# Reading a Binding Site: A Nanobody on a CPCC-Domain Protein

One strand glutamate gives this site much of its character: it is a negative charge that a binder can answer with a positive charge, a hydrogen bond, or both. The target is a cysteine-rich CPCC domain-containing protein from Enterobacterales, and the sequence shown may be only one domain of it. The binder is a nanobody, a single antibody domain that reaches its target mainly through three loops, CDR1, CDR2 and CDR3.

Target sequence: MTVMTRRSALKIFSIYQVALLSKVDIDSLLFAEYNDKESGEPIMYESIYNDEVQDFLIDSHADVIFFGVSNEYLLSFLKKRFNCEFVILGDEPELNKCPCCGYLTLPQRGQYDVCPVCLWEDDGRSEEWIDSYSTANHSSLKDYRLLKLGEISKEDVFYRRGS

Starting nanobody: QVQLQQSGGGLVQAGGSLRLSCAASGRTSNRYDDGWFRQAPGKEREFVGGISGVFDIRTYADSVRGRFTISRDDAKATVYLQMNSLKPEDTAVYYCATAKSLSFVLREEDFKIWGQGTQVTVSS

Here is the predicted structure of the unmutated complex.
Amino acid sequence: MTVMTRRSALKIFSIYQVALLSKVDIDSLLFAEYNDKESGEPIMYESIYNDEVQDFLIDSHADVIFFGVSNEYLLSFLKKRFNCEFVILGDEPELNKCPCCGYLTLPQRGQYDVCPVCLWEDDGRSEEWIDSYSTANHSSLKDYRLLKLGEISKEDVFYRRGS
Amino acid sequence: QVQLQQSGGGLVQAGGSLRLSCAASGRTSNRYDDGWFRQAPGKEREFVGGISGVFDIRTYADSVRGRFTISRDDAKATVYLQMNSLKPEDTAVYYCATAKSLSFVLREEDFKIWGQGTQVTVSS
């Protein structure tokens, strides 16, 4: 049984995901300005495979994109890749349930945070307002669910589902 | 709902500078990408530059790289386009736009919320 911190597990997952970036993503990143870690000044790189760019991409995925990824998903990922059992030290952050898809993805309700699973922009509404038009989403919650839930592959969702 | 209000613009001599502003209202997080686009008479709208709200990465079209700078003040929910060394070819209506920030890629089709546009005219 191998022990790993949640941050380390997220970094390993992020390294794997960065290695799988598409050609479109890579081409877009070649024209970007990055912040130099030491100076904070803008810098451009000739290749995304420069160590500083790779570090930035891995850390950004681990700390931002995958912030709310479940330990259950991380364990499944690690077992599949390393063919051994792990124990993760550290808990997932406390997140609120998205009213559209039911996954725990929202840091706070009613702050217009975007759910990474279904893209609902959370204006704070709940079941009582299911039929009301949401300007932020150009739809009612009811209609948004009908559209989005058919598009979600549960096996591809990284987040915990709420009760 | 997020709404974008542009300001700045006007007439300027070649070689001059201008600063455009785009203030967002109804936005409470930094999970938005912001972009600047422009359209000259008789031409297709083109990407000028953008900034990722989550990743703090800035991307510029080749035609403006080194002359234009994008910055953002998250506290004011305002994005800026500083345009230096202006050329007559930069004459266009400039639009700011915003999209939900979910990847590193800034694609025009992802930008759903647009400002009203502001004219920039660069005289020779």

Numbering ran sequentially along each chain as shown, so the nanobody numbers do not follow an antibody scheme. Everything here was computed, not measured: complexes were modelled, and each mutation was judged by how favorable its modelled interface looked.

The glutamate is target E121. In the starting model, binder K100 in CDR3 formed a salt bridge with it, and binder Y32 in CDR1 gave it a hydrogen bond. Elsewhere the site changed character. Target helix residues F56, L57, S60, H61 and I65 made a largely greasy surface under binder F104 (CDR3) and F55 (CDR2). Along the target strand E33 to N35, CDR2 residues D56, I57 and R58 mixed polar and nonpolar contacts. In each round below, the variant was compared with the parent, meaning the best design up to that point.

## Round 1: I57K

This mutation was predicted to diminish binding, so the parent stayed as it was. Binder I57 sits in CDR2, where it rested against target A32, Y34 and F56. The model gave no reliable placement for K57, so its new contacts are unknown. A likely reason is polarity: lysine brings a charge to a spot where isoleucine had mostly nonpolar neighbors.

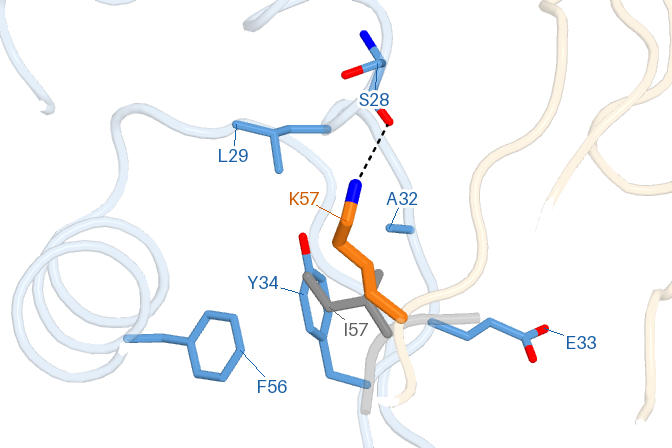
Close-up of I57K with target residues S28, L29, A32, E33, Y34 and F56; the old side chain is gray, the new one orange and the target's residues blue. In every panel, a dashed line is a polar contact in that particular model; the text counts only contacts that most of the models share.

## Round 2: F104K

The variant ranked lower than the parent and was not carried forward. F104, in CDR3, had the broadest nonpolar footprint of the starting design, touching target L29, F56, L57, S60, H61 and I65. Its lysine replacement could not be positioned with confidence. As in the previous round, a charged side chain probably suited this greasy surface poorly.

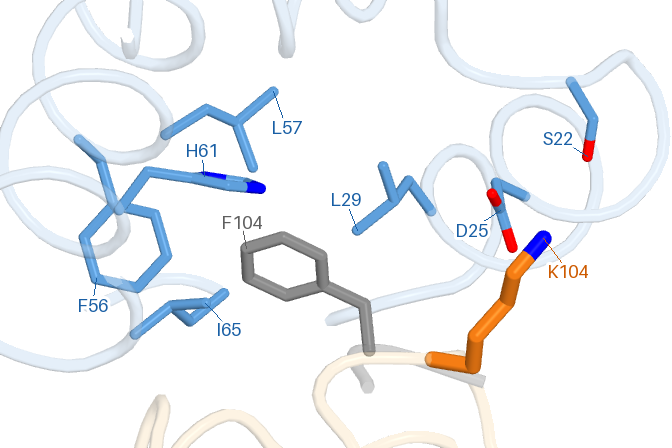
Close-up of F104K, with the variant laid onto the earlier design's pose and target residues S22, D25, L29, F56, L57, H61 and I65 drawn.

## Round 3: R58G

R58G was expected to reduce affinity, and the parent was kept. R58 lies in CDR2 beside the target strand. Its backbone hydrogen-bonded with the backbone of target E33, and it also made a hydrogen bond to target N35. The glycine variant came without a trustworthy pose. Since glycine has no side chain to offer, the loss of arginine's polar reach may explain the drop.

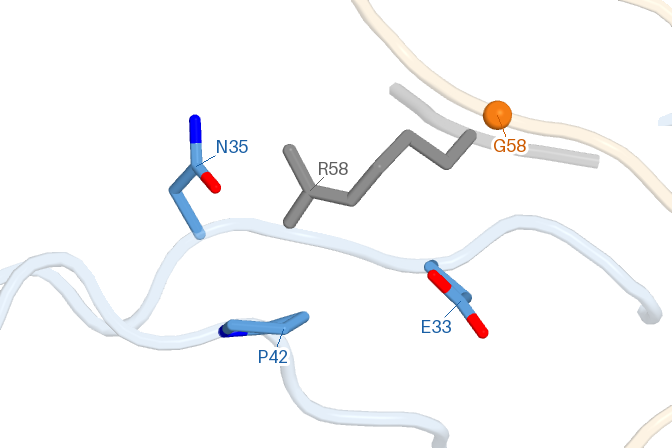
Close-up of R58G with target residues E33, N35 and P42.

## Round 4: D56H

This swap was predicted to leave binding about where it was, and the parent went on unchanged. D56, next to I57 in CDR2, had a hydrogen bond to target N35. In its place, H56 made only faint contact with target E33 and N35. Binder R65, in the framework, also lost its hydrogen bond to the backbone of target F31. The modest effect suggests that the aspartate's polar contact contributed little on balance.

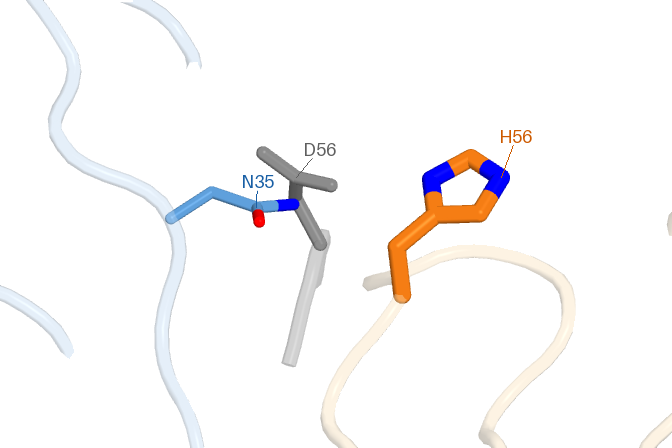
Close-up of D56H with target residue N35.

## Round 5: R31M and R58W

Together, these mutations were predicted to weaken binding, and neither was kept. R31, in CDR1, had only grazed target D113 and V114, whereas R58 held the E33 and N35 contacts described in round 3. Neither new side chain could be placed dependably. Tryptophan lacks arginine's charge, which may have mattered beside E33, but the pairing leaves the separate effects unresolved.

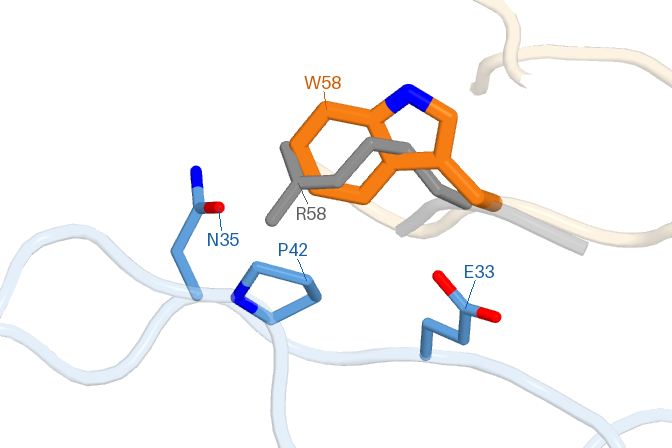
Close-up of R58W with target residues E33, N35 and P42.

## Round 6: F55W

F55W ranked lower than the parent, which therefore stayed in place. F55 is a CDR2 residue that lay against target S60 and I65 on the helix. Tryptophan is also aromatic, so loss of aromatic character cannot be the explanation. Its larger size may have been hard to accommodate, though the uncertain pose of W55 leaves this open.

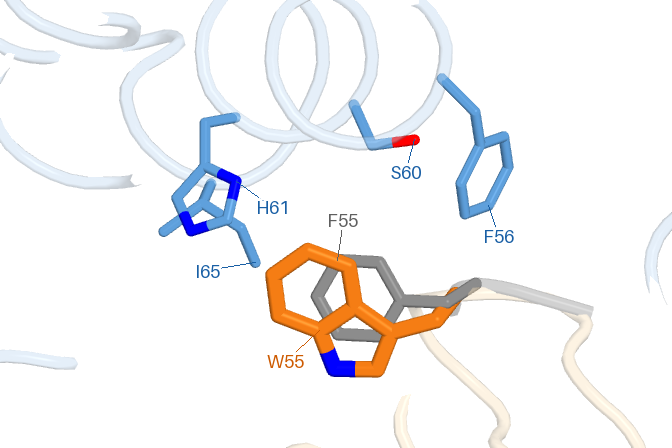
Close-up of F55W with target residues F56, S60, H61 and I65.

## Round 7: Y32R

Here the predicted affinity hardly moved, and the parent was retained. Y32, in CDR1, had hydrogen-bonded to target E121; R32 formed a salt bridge with the same residue. Away from the mutation, binder R65 lost its packing against target M44. With K100 already supplying a positive charge to E121, a second one may have added little.

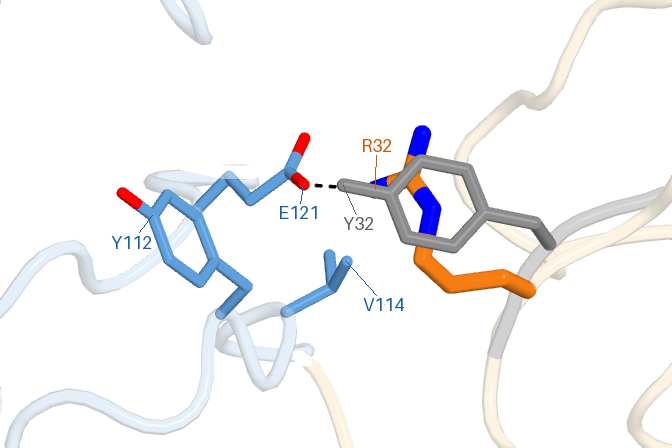
Close-up of Y32R with target residues Y112, V114 and E121.

## Round 8: I57P

Binding was predicted to be weaker with this mutation, and I57 remained in the parent. The isoleucine's contacts with target A32, Y34 and F56 were the ones at stake, but P57 had no well-supported position. Proline is nonpolar, so polarity does not account for the result as it might for I57K. Its rigid ring may have suited this loop position badly.

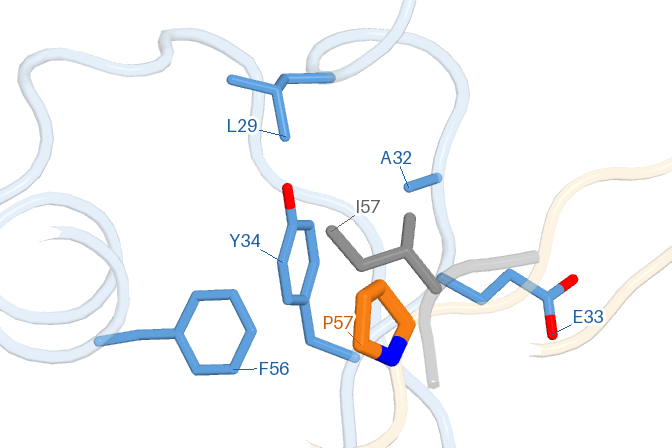
Close-up of I57P with target residues L29, A32, E33, Y34 and F56.

## Round 9: R31P and R58Y

The pair was expected to reduce affinity, so both arginines stayed. R31 still had only light contact with target D113 and V114, while R58 had its hydrogen bonds with E33 and N35. The modelled pose was too uncertain to show what P31 or Y58 did. Tyrosine is polar but uncharged, so the loss of arginine's charge is one possible factor; the combined change cannot assign blame.

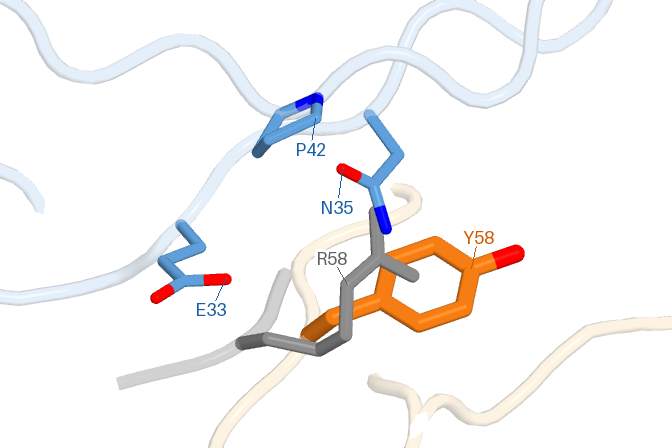
Close-up of R58Y with target residues E33, N35 and P42.

## Round 10: R31Y

This mutation was predicted to boost binding, and R31Y was carried forward into a new parent. At this CDR1 position, arginine had barely met target D113 and V114. Y31 packed against both and hydrogen-bonded to D113. Elsewhere, binder I57 gained packing on target L29 and K100 gained a hydrogen bond to target N137, while R65 lost its contacts with the F31 backbone and M44. Tyrosine probably helped by combining an aromatic surface with a polar group.

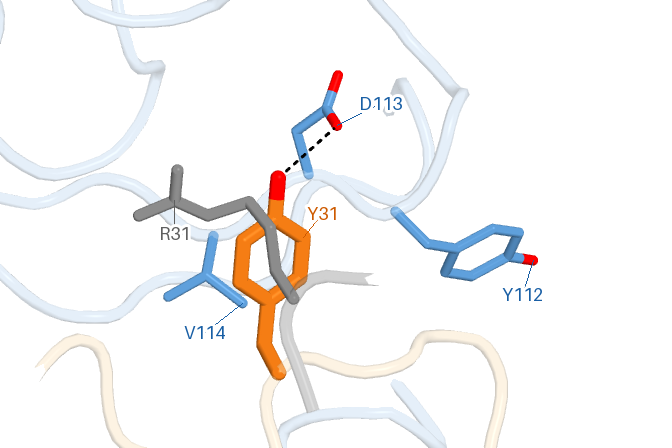
Close-up of R31Y with target residues Y112, D113 and V114.

## Round 11: T28K and F104I

The double mutant ranked higher than its parent, and both mutations were kept. In CDR1, K28 retained T28's packing on target Y112 but not its hydrogen bond to E121. In CDR3, F104 had touched L57, S60, H61 and I65; I104 packed on F56 and L57 instead.

Around them, binder Q1 gained a backbone-to-backbone hydrogen bond with target T135, R65 regained packing on M44, and V105 reached L29, a residue that I57 no longer touched. The gain cannot be divided between the two mutations. Isoleucine did at least keep position 104 nonpolar, which probably suited the surface there.

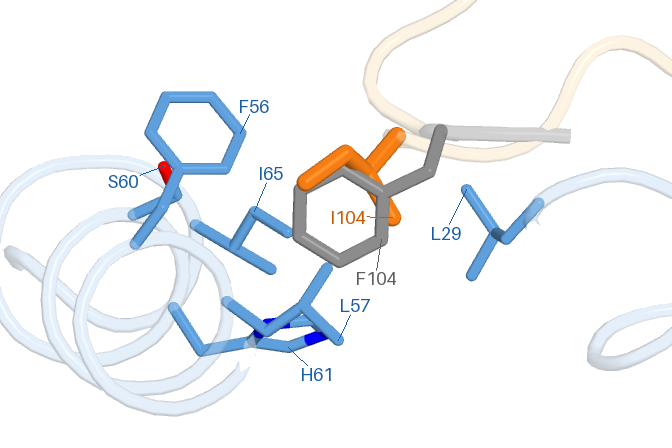
Close-up of F104I with target residues L29, F56, L57, S60, H61 and I65.

## Round 12: T59M

T59M was predicted to make little difference, and the parent kept its threonine. T59, in CDR2, had brushed target S28, F31 and A32. The longer, nonpolar M59 packed on A32. Meanwhile, binder K100 gained a hydrogen bond to the backbone of target A136 but lost its packing on V114. These small exchanges may have roughly cancelled out.

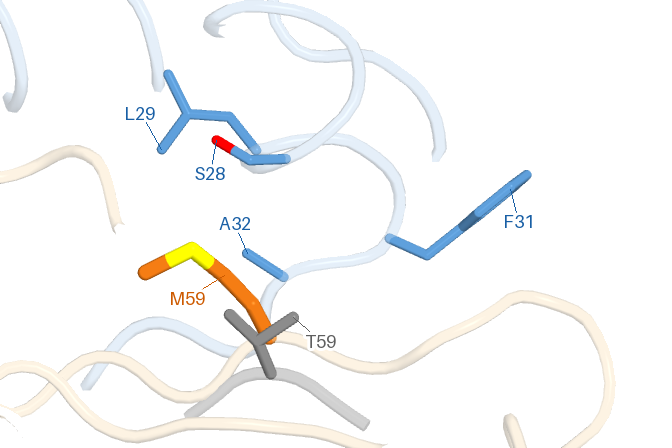
Close-up of T59M with target residues S28, L29, F31 and A32.

## Round 13: F55M

Predicted binding was essentially unchanged, and F55 stayed in the parent. In this parent, F55 packed on target F56, S60, V64 and I65; M55 kept all of these except I65. Methionine is nonpolar too, which may be why it was tolerated.

Nearby contacts also shifted. Binder S29 exchanged its side-chain hydrogen bond to E121 for one made by its backbone, gained packing on E121, and hydrogen-bonded to the backbone of Y112. Y32 lost its packing on E121, and I57 lost its packing on Y34.

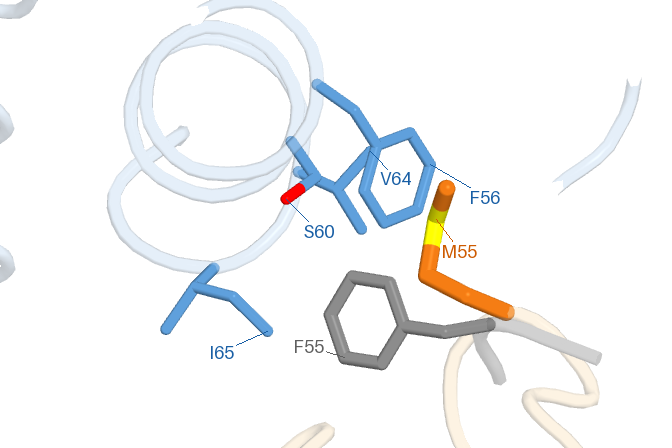
Close-up of F55M with target residues F56, S60, V64 and I65.

## Round 14: R58F

This variant was predicted to bind more weakly, so R58 was retained. In the parent, R58 had a salt bridge with target E33, a hydrogen bond to N35 and the backbone pairing with E33. F58 preserved only the backbone pairing. The likely cost was the loss of arginine's charge and polar contacts, which phenylalanine cannot replace.

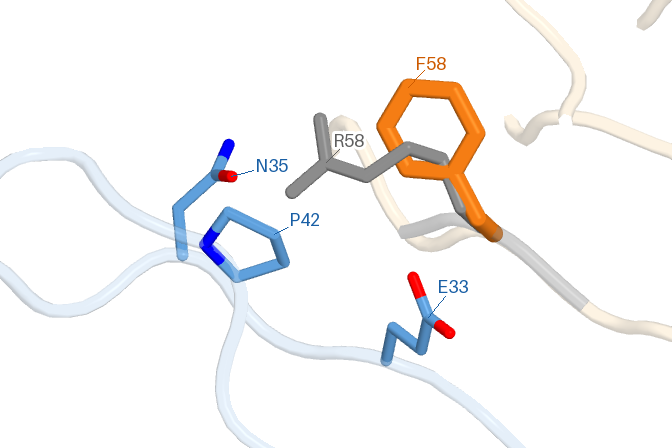
Close-up of R58F with target residues E33, N35 and P42.

## Round 15: F55Y

F55Y ranked lower, and the parent again kept phenylalanine. Y55 still packed on target S60, V64 and I65 but lost F56. Other changes were mixed: binder T59 gained packing on S28 and I104 on I65, while K100 lost its hydrogen bond to the backbone of L119. Tyrosine's added polar group may have been unwelcome at this mostly nonpolar surface.

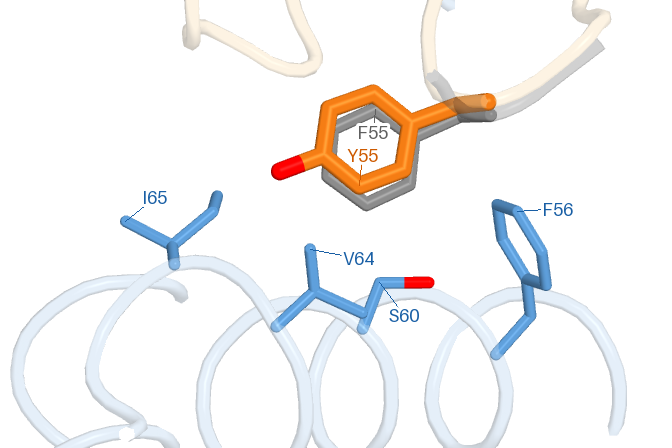
Close-up of F55Y with target residues F56, S60, V64 and I65.

## Round 16: K28I and F55G

This pair was predicted to diminish binding by a large margin, and neither mutation was adopted. I28 kept the packing on target Y112 and added A136, but G55 had no lasting contact with the target. Binder Y31 lost its hydrogen bond to D113, Y32 lost its packing on E121, and Q1 exchanged its backbone pairing with T135 for a backbone hydrogen bond to H138. S29 gained a backbone hydrogen bond to E121, and L102 gained packing on L119.

The loss of F55's large nonpolar side chain is a plausible contributor, but K28I changed at the same time, so the split remains unknown.

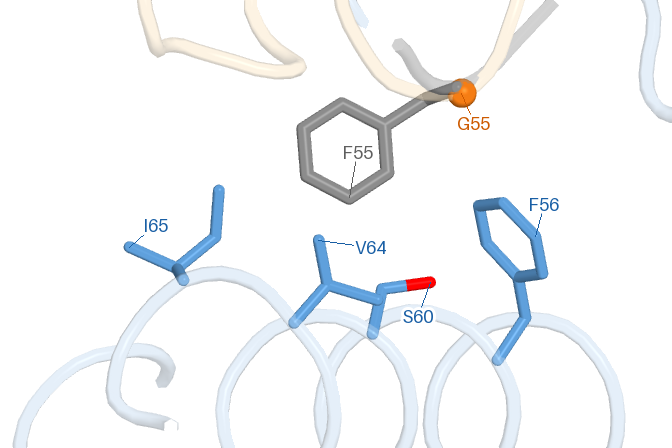
Close-up of F55G with target residues F56, S60, V64 and I65.

## Round 17: Y32I and T59V

The combination was expected to reduce affinity, and the parent was left alone. Y32 had both hydrogen-bonded to and packed on target E121; I32 scarcely met it. V59, by contrast, gained packing on A32. Binder S29 shifted its hydrogen bonding with E121 from side chain to backbone, while Q1 lost its pairing with T135. Isoleucine cannot supply tyrosine's polar contact, a possible reason for the decline, although the two mutations were not separated.

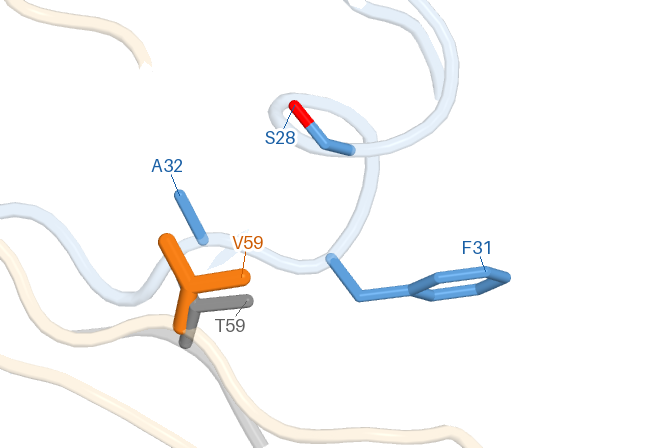
Close-up of T59V with target residues S28, F31 and A32.

## Round 18: I57V

I57V was predicted to enhance affinity, and it joined the parent. V57 packed on target Y34 and F56, just as I57 had, and binder T59 gained packing on A32. Valine is slightly smaller but equally nonpolar, so it may simply have fitted better; the contacts themselves do little to explain the gain.

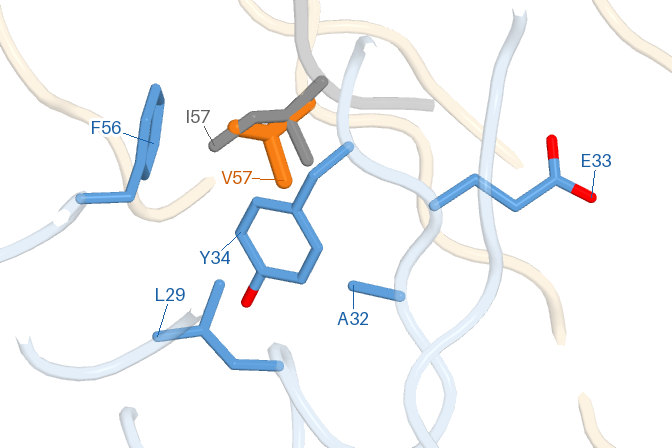
Close-up of I57V with target residues L29, A32, E33, Y34 and F56.

## The final design

The best design overall carried T28K, R31Y, I57V and F104I. It ranked far higher than the starting nanobody, with moderate confidence in its modelled interface.

Final nanobody: QVQLQQSGGGLVQAGGSLRLSCAASGRKSNYYDDGWFRQAPGKEREFVGGISGVFDVRTYADSVRGRFTISRDDAKATVYLQMNSLKPEDTAVYYCATAKSLSIVLREEDFKIWGQGTQVTVSS

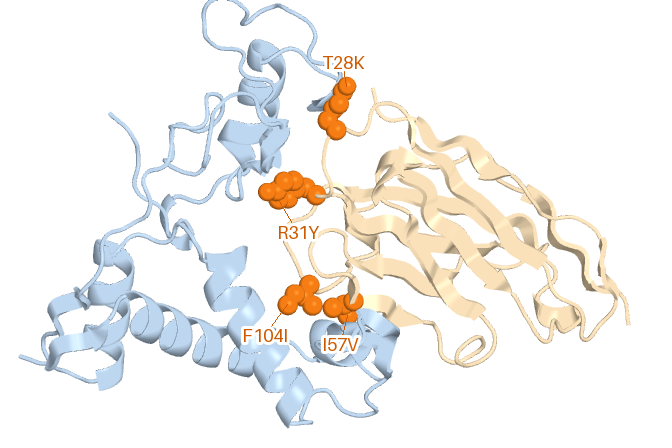
The whole final complex, with the target pale blue, the binder pale orange, and the side chains that differ from the start shown as orange spheres.

## What this target wants from a binder

The predictions favored matching each part of the site with its own chemistry. Around target E121, the final model used K100 for a salt bridge and Y32 and S29 for hydrogen bonds. Arginine was an acceptable alternative at position 32, whereas isoleucine appeared in a weaker-ranked pair. K100 itself was never varied, so its importance is inferred from its contacts alone. Beside D113 and V114, tyrosine at position 31 was the clearest single gain from added contacts.

Position 58 favored arginine, facing E33 and N35. Glycine and phenylalanine each ranked lower on their own, and tryptophan and tyrosine did so in pairs. Preserving the backbone pairing with E33 was not enough in the phenylalanine variant.

The greasy surfaces called for nonpolar side chains of suitable size. Position 57 favored valine over isoleucine, with lysine and proline both to be avoided. Position 55 favored phenylalanine or methionine; tryptophan and tyrosine ranked lower, and glycine belonged to the pair with the largest predicted loss. At position 104, lysine was unfavorable and isoleucine was part of a successful pair, so a nonpolar residue is the safer choice, though isoleucine's own advantage over phenylalanine was not isolated. The same doubt applies to lysine at position 28.

Positions 56 and 59 looked more forgiving: D56H and T59M changed little. The broader lesson is to read the neighbors before choosing a side chain, and to remember that a new contact does not guarantee a better prediction. Whether any of these nanobodies binds in reality remains unknown.